# Side-chain swaps in a minibinder for a Marinobacter nitroreductase family protein

The target was a nitroreductase family protein from Marinobacter.

Target sequence: MGDQPWLKEAAIVIGVSAKLGEAVRHFESQPPQGERGSRYVYMETGALAQNVHLQSTALGVGCVLVAGFDDAKVKEALRLPSTMEPTALLCIGQRRDI

Starting binder: MLIRLLLKERDDGEVRIVEEDDDGDGIMVVIAIINKNGRMSEEDKRRIAREIMPVIKKTRRRLFLF

All structures and binding effects here were predictions, presumably reasonable ones, and nothing was measured.

## Variant 1

The first binder swaps were Ala32 to Ile, in the third strand, and Thr59 to Lys, in a loop. Ala32 had only grazed target Val13 and Ile14, while Thr59 had rested on target Leu48 and hydrogen-bonded to Asn51.

This was a better predicted binder than the start and became the template. Lys59 held no lasting contact, but Ile32 packed against target Ile14. Extra hydrophobic burial may have outweighed the lost hydrogen bond, though neither swap was tested alone.

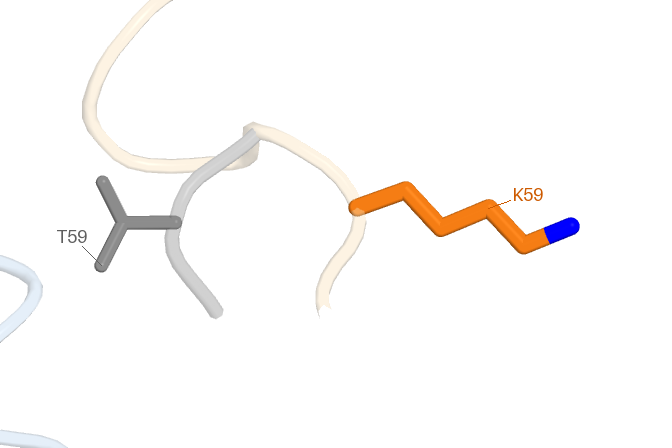
Thr59 to Lys, with the old side chain gray and the new one orange; target residues, blue in close-ups, are too distant to appear here. In every panel, a dashed line is a polar contact in that particular model; a bond that most other predictions lack is treated as absent in the text.

## Variant 2

Next came Val30 to Gln and Lys45 to Trp. The strand valine had skimmed target residues 14 to 16 and Leu48; the helix lysine had leaned on target Ala11.

The variant scored below the template. Gln30 hydrogen-bonded to the backbone at target Gly15 and Leu78, and Trp45 spread across Ala11, Ile12, Val61, Gly93 and Gln94. The binder also repositioned, so the added bulk may have forced a less comfortable fit.

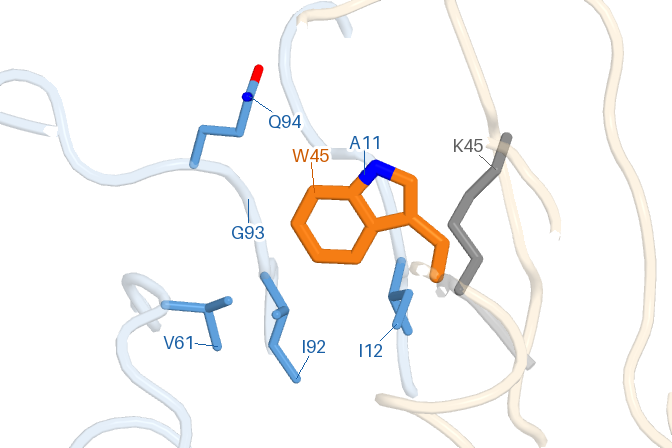
Lys45 to Trp, with target Ala11, Ile12, Val61 and Gly93.

## Variant 3

Ile27 to Leu and Ile34 to Pro both lay in the third strand. Ile27 had paired its backbone with target Lys19 and touched Ala23; Ile34 had just brushed target Ala11 and Ile12.

The result was a poorer predicted binder. Leu27 kept its contacts and added target Glu22, while Pro34 stayed peripheral. The binder lost backbone-directed hydrogen bonds to target Lys8 and Leu78, but the swapped residues' own contacts offered no explanation.

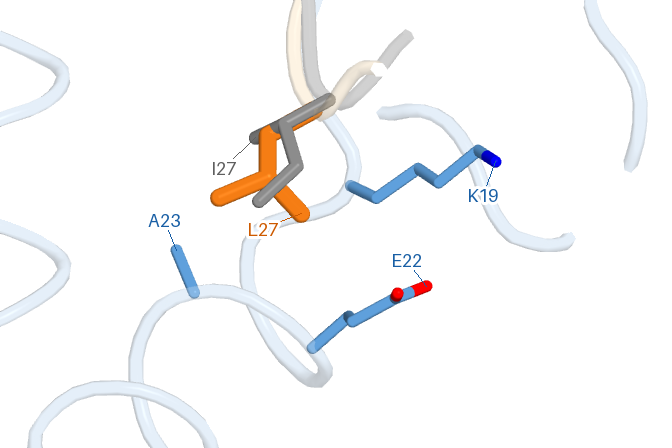
Ile27 to Leu, with target Lys19, Glu22 and Ala23.

## Variant 4

This variant combined Asp25 to Met, Ile32 to Leu and Ile52 to Arg. Loop residue Asp25 had hardly met target Lys19, Ile32 had sat against target Ile14, and Ile52, in the helix, against target Val52.

It scored far below the template. Met25 and Leu32 contacted the target much as their predecessors had. Arg52 hydrogen-bonded to target Ser56 and the Val52 backbone and reached Ile92. Burying a charge at a largely hydrophobic site was the likeliest cost.

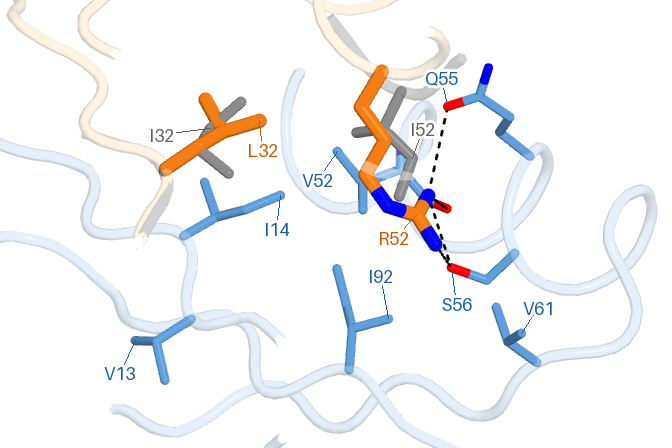
Ile52 to Arg and Ile32 to Leu, with target Ile14, Val52, Ser56 and Ile92.

## Variant 5

The swaps were Arg10 to Ile and Asn35 to Thr. Arg10, in the first strand, had hydrogen-bonded to the backbone of target Leu7 and Ala77. Loop residue Asn35 had bonded to the backbone of target Leu7, Ala10 and Ala11 and touched Lys8.

The variant scored about level with the template, which was retained. Ile10 let go of the target, while Thr35 still bonded to Ala10 and Ala11. A small, neutral polar residue seemed adequate at 35.

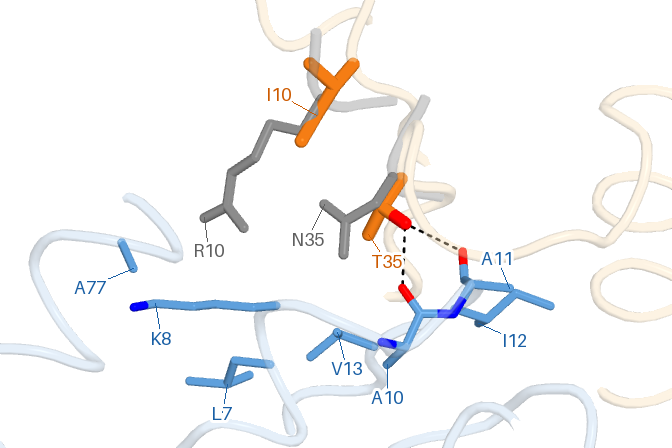
Asn35 to Thr and Arg10 to Ile, with target Leu7, Ala10, Ala11 and Ala77.

## Variant 6

Val30 to Asp, Ile31 to Val and Val55 to Ser came together. Val30 had lain loosely near target Ile14, Val16 and Leu48, and Ile31 had paired with the target Gly15 backbone. In the helix, Val55 had contacted target Asn51, Val52 and Gln55.

This was a much poorer predicted binder. Val31 kept the pairing, but Asp30 found no partner and Ser55 touched only Asn51. An unpaired charge among hydrophobic residues and thinner helix packing probably both hurt.

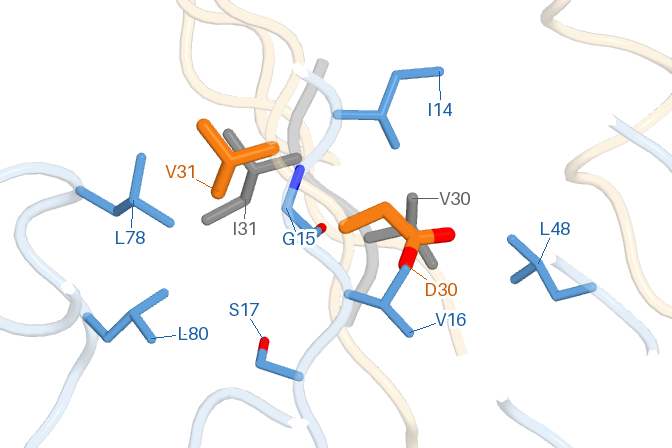
Ile31 to Val and Val30 to Asp, with target Ile14, Gly15, Val16 and Leu48.

## Variant 7

Ile27 to Leu returned, now with Asp44 to Arg and Leu65 to Ile. Ile27 had engaged target Lys19 and Ala23, and helix residue Asp44 nothing consistently. Leu65, in the tail, had grazed target Phe27 and Tyr40.

Scoring above the template, this variant replaced it. Leu27 again added target Glu22, Arg44 came within loose reach of target Leu59 and Val61, and Ile65 stayed near Tyr40, where binder Phe66 gained a contact. Leu27 had also appeared in a losing variant, so the credit remained unclear.

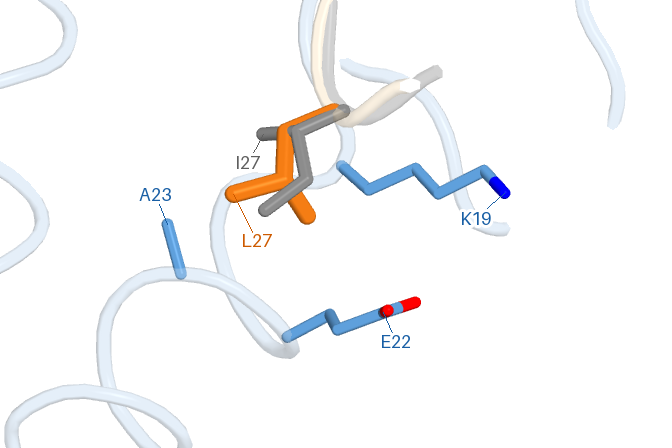
Ile27 to Leu, with target Lys19, Glu22 and Ala23.

## Variant 8

Here the swaps were Val29 to Arg and Glu51 to Arg. Val29, in the third strand, had hydrogen-bonded through its backbone to target Ser17 and rested against Met84. Helix residue Glu51 had contacted target Gln55 and Leu59.

The pair scored below the template. Both arginines preserved those contacts, and Arg29 added target Pro81. Valine favors strands and may have suited this nonpolar patch better than a long, charged chain.

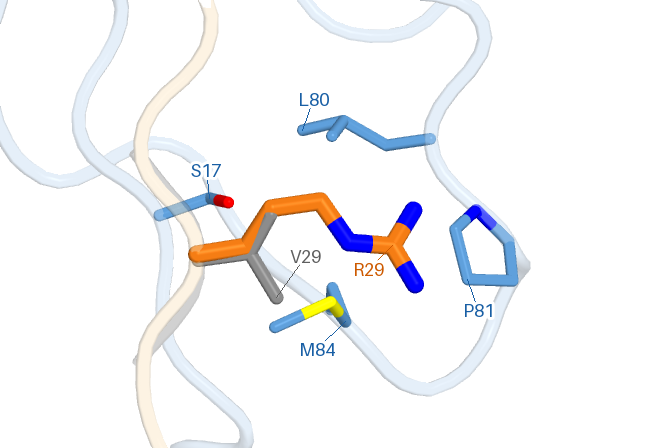
Val29 to Arg, with target Ser17, Pro81 and Met84.

## Variant 9

Gly26 to Pro was paired with Val29 to Arg. The loop glycine had made only glancing contact with target Lys19, and the valine had held target Ser17 and Met84.

A poorer predicted binder resulted. Pro26 only skimmed target Lys19 and Met84, while Arg29 kept the strand pairing but lost another hydrogen bond to Ser17. Having appeared in two losses, Arg29 was the stronger suspect.

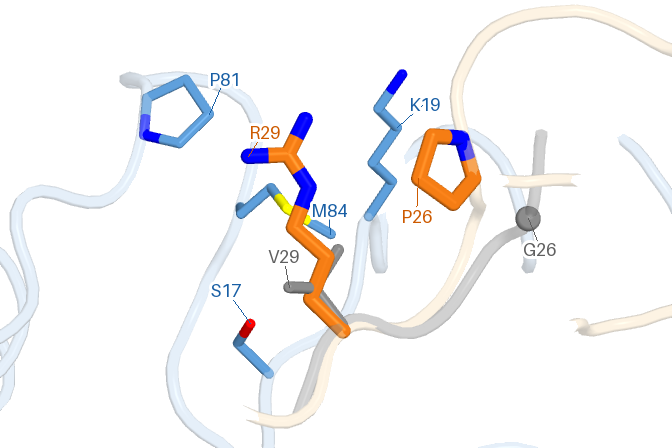
Val29 to Arg and Gly26 to Pro, with target Ser17, Lys19 and Met84.

## Variant 10

Val29 to Arg was then joined by Asn35 to Asp. Val29 had bridged target Ser17 and Met84; Asn35 had bonded to the target backbone at Leu7, Ala10 and Ala11.

This too scored below the template. Arg29 kept the valine's contacts, but Asp35 held only Ala11. Unlike asparagine or threonine, aspartate cannot donate a side-chain hydrogen bond to a backbone carbonyl, which may have added to any cost of Arg29.

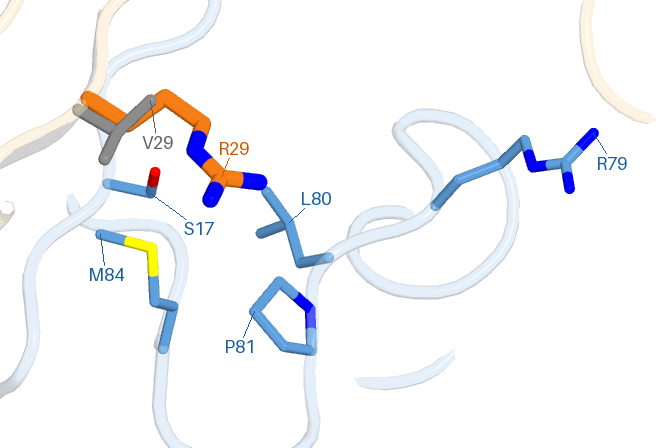
Val29 to Arg, with target Ser17, Pro81 and Met84.

## Variant 11

The swaps were Met1 to His, Gly38 to Ser and Val55 to Pro. Met1 had touched target Val41, loop residue Gly38 had no regular partner, and Val55 had sat against target Asn51 and Gln55.

The variant was a poorer predicted binder. His1 disengaged, Ser38 met target Ala11, and Pro55 kept the valine's contacts. Proline may have strained the helix, and binder Asn35 and Asn37 also lost hydrogen bonds to the target backbone.

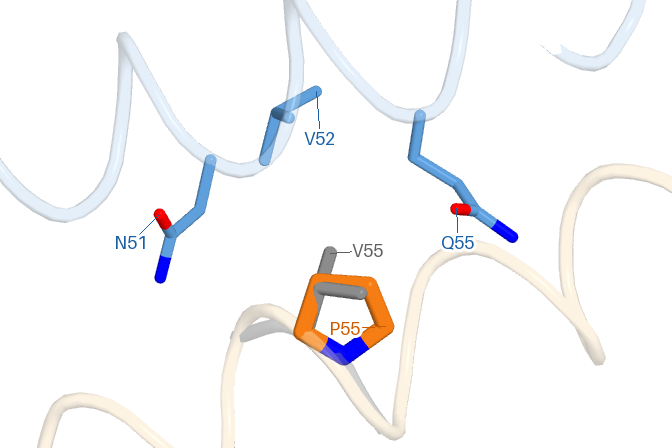
Val55 to Pro, with target Asn51, Val52 and Gln55.

## Variant 12

Leu27 to Val and Ile33 to Trp altered the third strand. Leu27 had paired with target Lys19 and touched Glu22 and Ala23; Ile33 had paired with target Val13 and touched Leu78.

The template scored above this variant. Both backbone pairings survived, but Val27 fell short of Glu22 and Ala23, and Trp33 added packing with target Val13 and Ala77. Either the shorter reach or crowding by the indole could have been responsible.

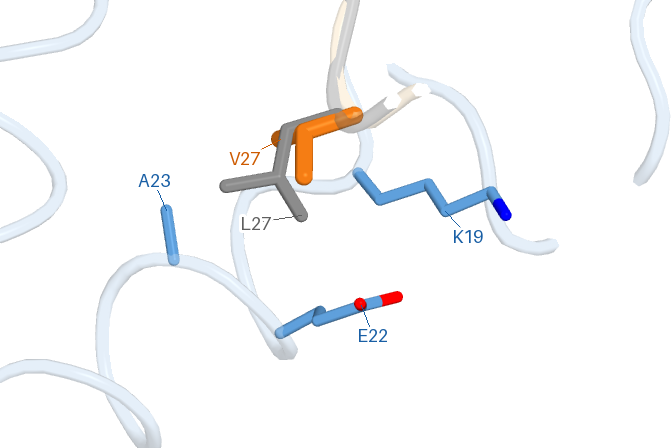
Leu27 to Val, with target Lys19, Glu22 and Ala23.

## Variant 13

Next were Ile31 to Arg and Asn37 to Tyr. Ile31 had paired with target Gly15 and leaned on Leu78. Loop residue Asn37 had hydrogen-bonded to the target Lys8 backbone.

This scored below the template. Arg31 kept the pairing, bonded to the backbone of target Leu78 and Arg79, and touched Leu80; Tyr37 made no stable contact. The new bonds perhaps failed to repay placing a charge among leucines and losing the Lys8 bond.

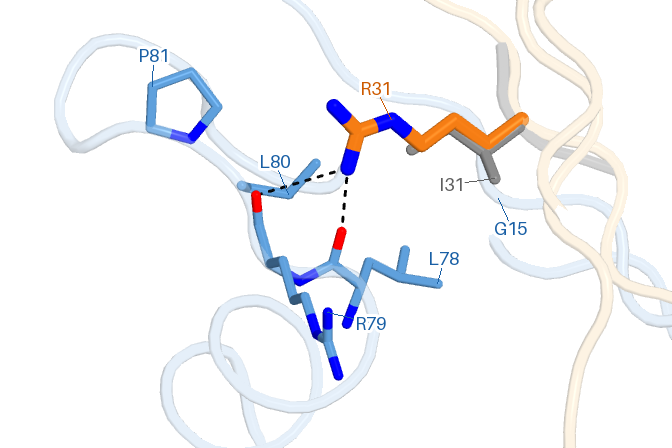
Ile31 to Arg, with target Gly15, Leu78, Arg79 and Leu80.

## Variant 14

Gly26 to Pro and Ile34 to Pro flanked most of the third strand. Gly26 had scarcely reached target Lys19, and Ile34 had only skirted target Ala11 and Ile12.

This was a better predicted binder and became the template. Pro26 settled against target Met84, Pro34 stayed peripheral, and binder Glu14 gained a salt bridge to target Arg79. The prolines may have stiffened the strand's ends. Each had appeared in an earlier loss, so their value apparently depended on the accompanying swaps.

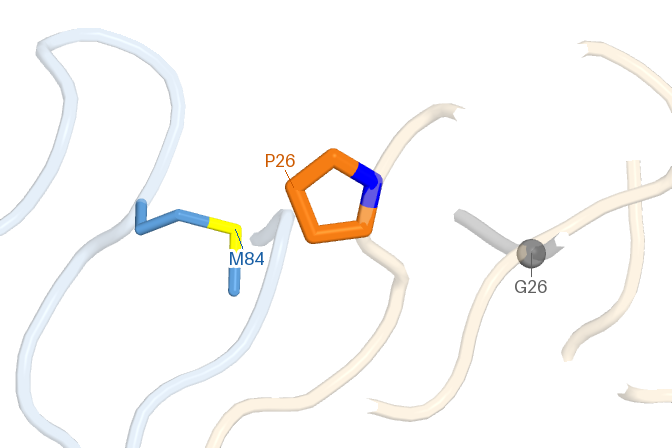
Gly26 to Pro, with target Met84.

## Variant 15

This variant carried Asp12 to Gly, Val29 to Arg and Arg60 to Leu. Loop residue Asp12 had stayed clear of the target, Val29 had held target Ser17 and Met84, and Arg60, just past the helix, had lain against target Leu48.

It was a poorer predicted binder. Gly12 stayed clear, Leu60 kept Leu48, and Arg29 added target Pro81. However, binder Pro26 lost Met84 and the salt bridge to Arg79 broke, possibly because Arg29 disturbed that corner.

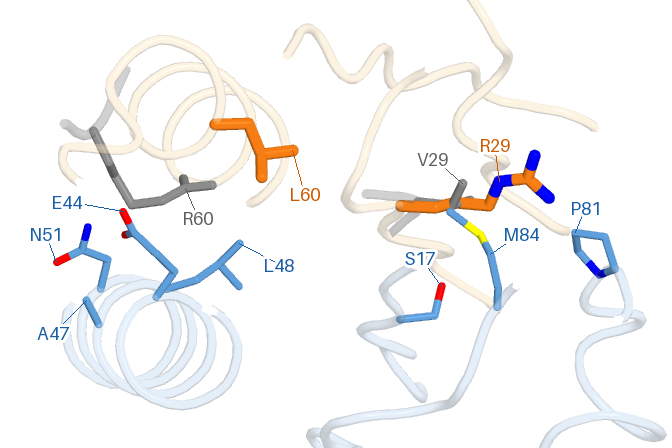
Val29 to Arg and Arg60 to Leu, with target Ser17, Leu48, Pro81 and Met84.

## Variant 16

Met1 to His was combined with Arg60 to Leu. In this template Met1 had no persistent target contact, while Arg60 had rested on target Leu48.

The variant scored far below the template. His1 remained unengaged and Leu60 still touched Leu48, yet the binder moved, losing its backbone pairing with target Lys19 and the salt bridge to Arg79. Local contacts did not explain so large a drop.

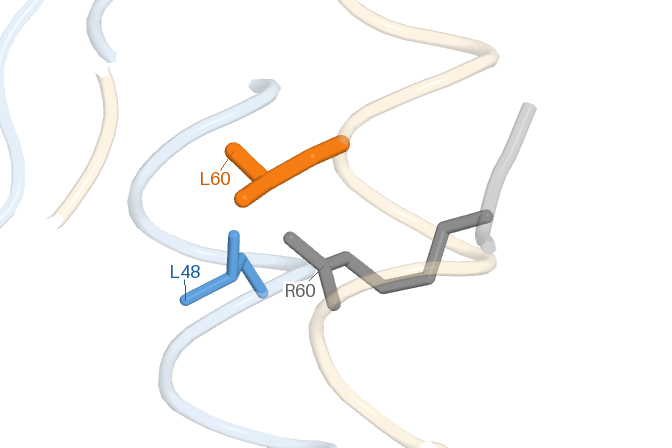
Arg60 to Leu, with target Leu48.

## Variant 17

The swaps were Val29 to Tyr and Arg60 to Met. Val29 had engaged target Ser17 and Met84, and Arg60 target Leu48.

The outcome was a poorer predicted binder. Tyr29 kept the valine's contacts and added Pro81, while Met60 only grazed Leu48. Since tyrosine and arginine both appeared only in losses, size may have mattered at 29, although neither was tested alone.

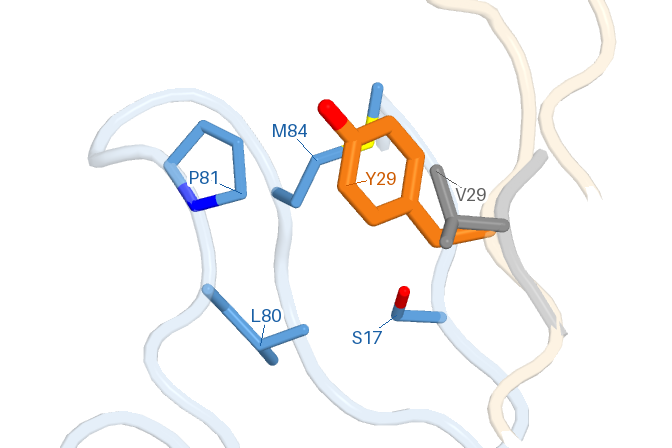
Val29 to Tyr, with target Ser17, Pro81 and Met84.

## Variant 18

Glu43 to Arg and Val55 to Pro both fell in the helix. Glu43 had no regular target partner, whereas Val55 had nestled against target Asn51, Val52 and Gln55.

This variant scored below the template. Neither new residue held a contact, and binder Ile56 lost target Ile14. As in variant 11, proline may have distorted the helix.

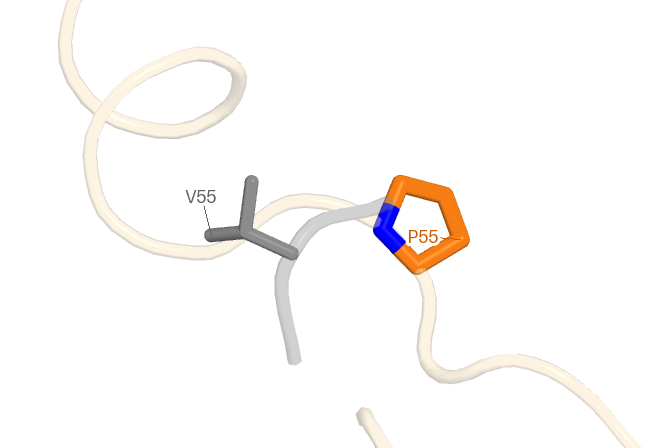
Val55 to Pro, with no target residue near enough to be drawn.

## The best design and what the predictions favored

Variant 14 was the best overall, a far better predicted binder than the start, with a confidently modelled interface. It carried Gly26 to Pro, Ile27 to Leu, Ala32 to Ile, Ile34 to Pro, Asp44 to Arg, Thr59 to Lys and Leu65 to Ile.

Final binder: MLIRLLLKERDDGEVRIVEEDDDGDPLMVVIIIPNKNGRMSEERKRRIAREIMPVIKKKRRRLFIF

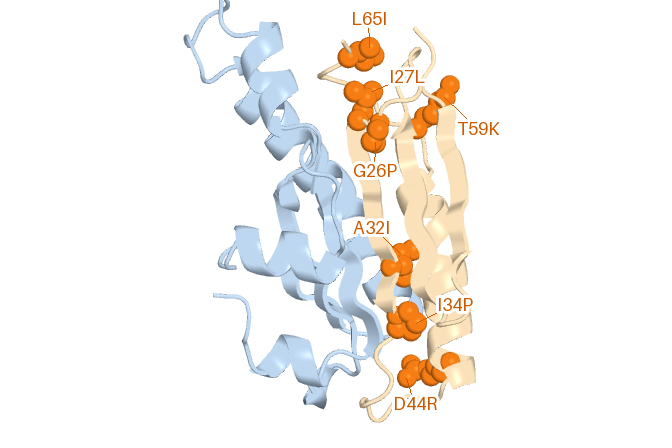
The final complex, with the target pale blue, the binder pale orange and side chains that differ from the start as orange spheres.

The predictions favored a binder strand whose residues 27, 29, 31, 33 and 35 paired with the backbone of target Lys19, Ser17, Gly15, Val13 and Ala11. They preferred modest hydrophobic side chains along it: Leu27, Val29 against target Met84, Ile31 against Leu78, Ile32 against Ile14, and Ile33. Prolines at 26 and 34 helped as a pair, and position 35 suited a neutral hydrogen-bond donor.

The binder's helix supplied a second hydrophobic face, with Ile48, Ile52, Val55 and Ile56 covering target Ile12, Val52 and Ile14. Beyond it, Arg60 lay on target Leu48, and Leu63 and Phe64 on Tyr40. Charges fitted at the rim, where binder Glu14 met target Arg79 and binder Arg62 met target Glu44.

With the caveat that swaps always came in groups, the predictions disfavored charges at binder positions 29, 30, 31, 35 and 52, large aromatics at 29, 33 and 45, serine or proline at 55, and replacing Arg60. Extra contacts from a larger side chain often accompanied a poorer predicted binder, so compact hydrophobic residues on an undisturbed strand and helix looked the safer choice.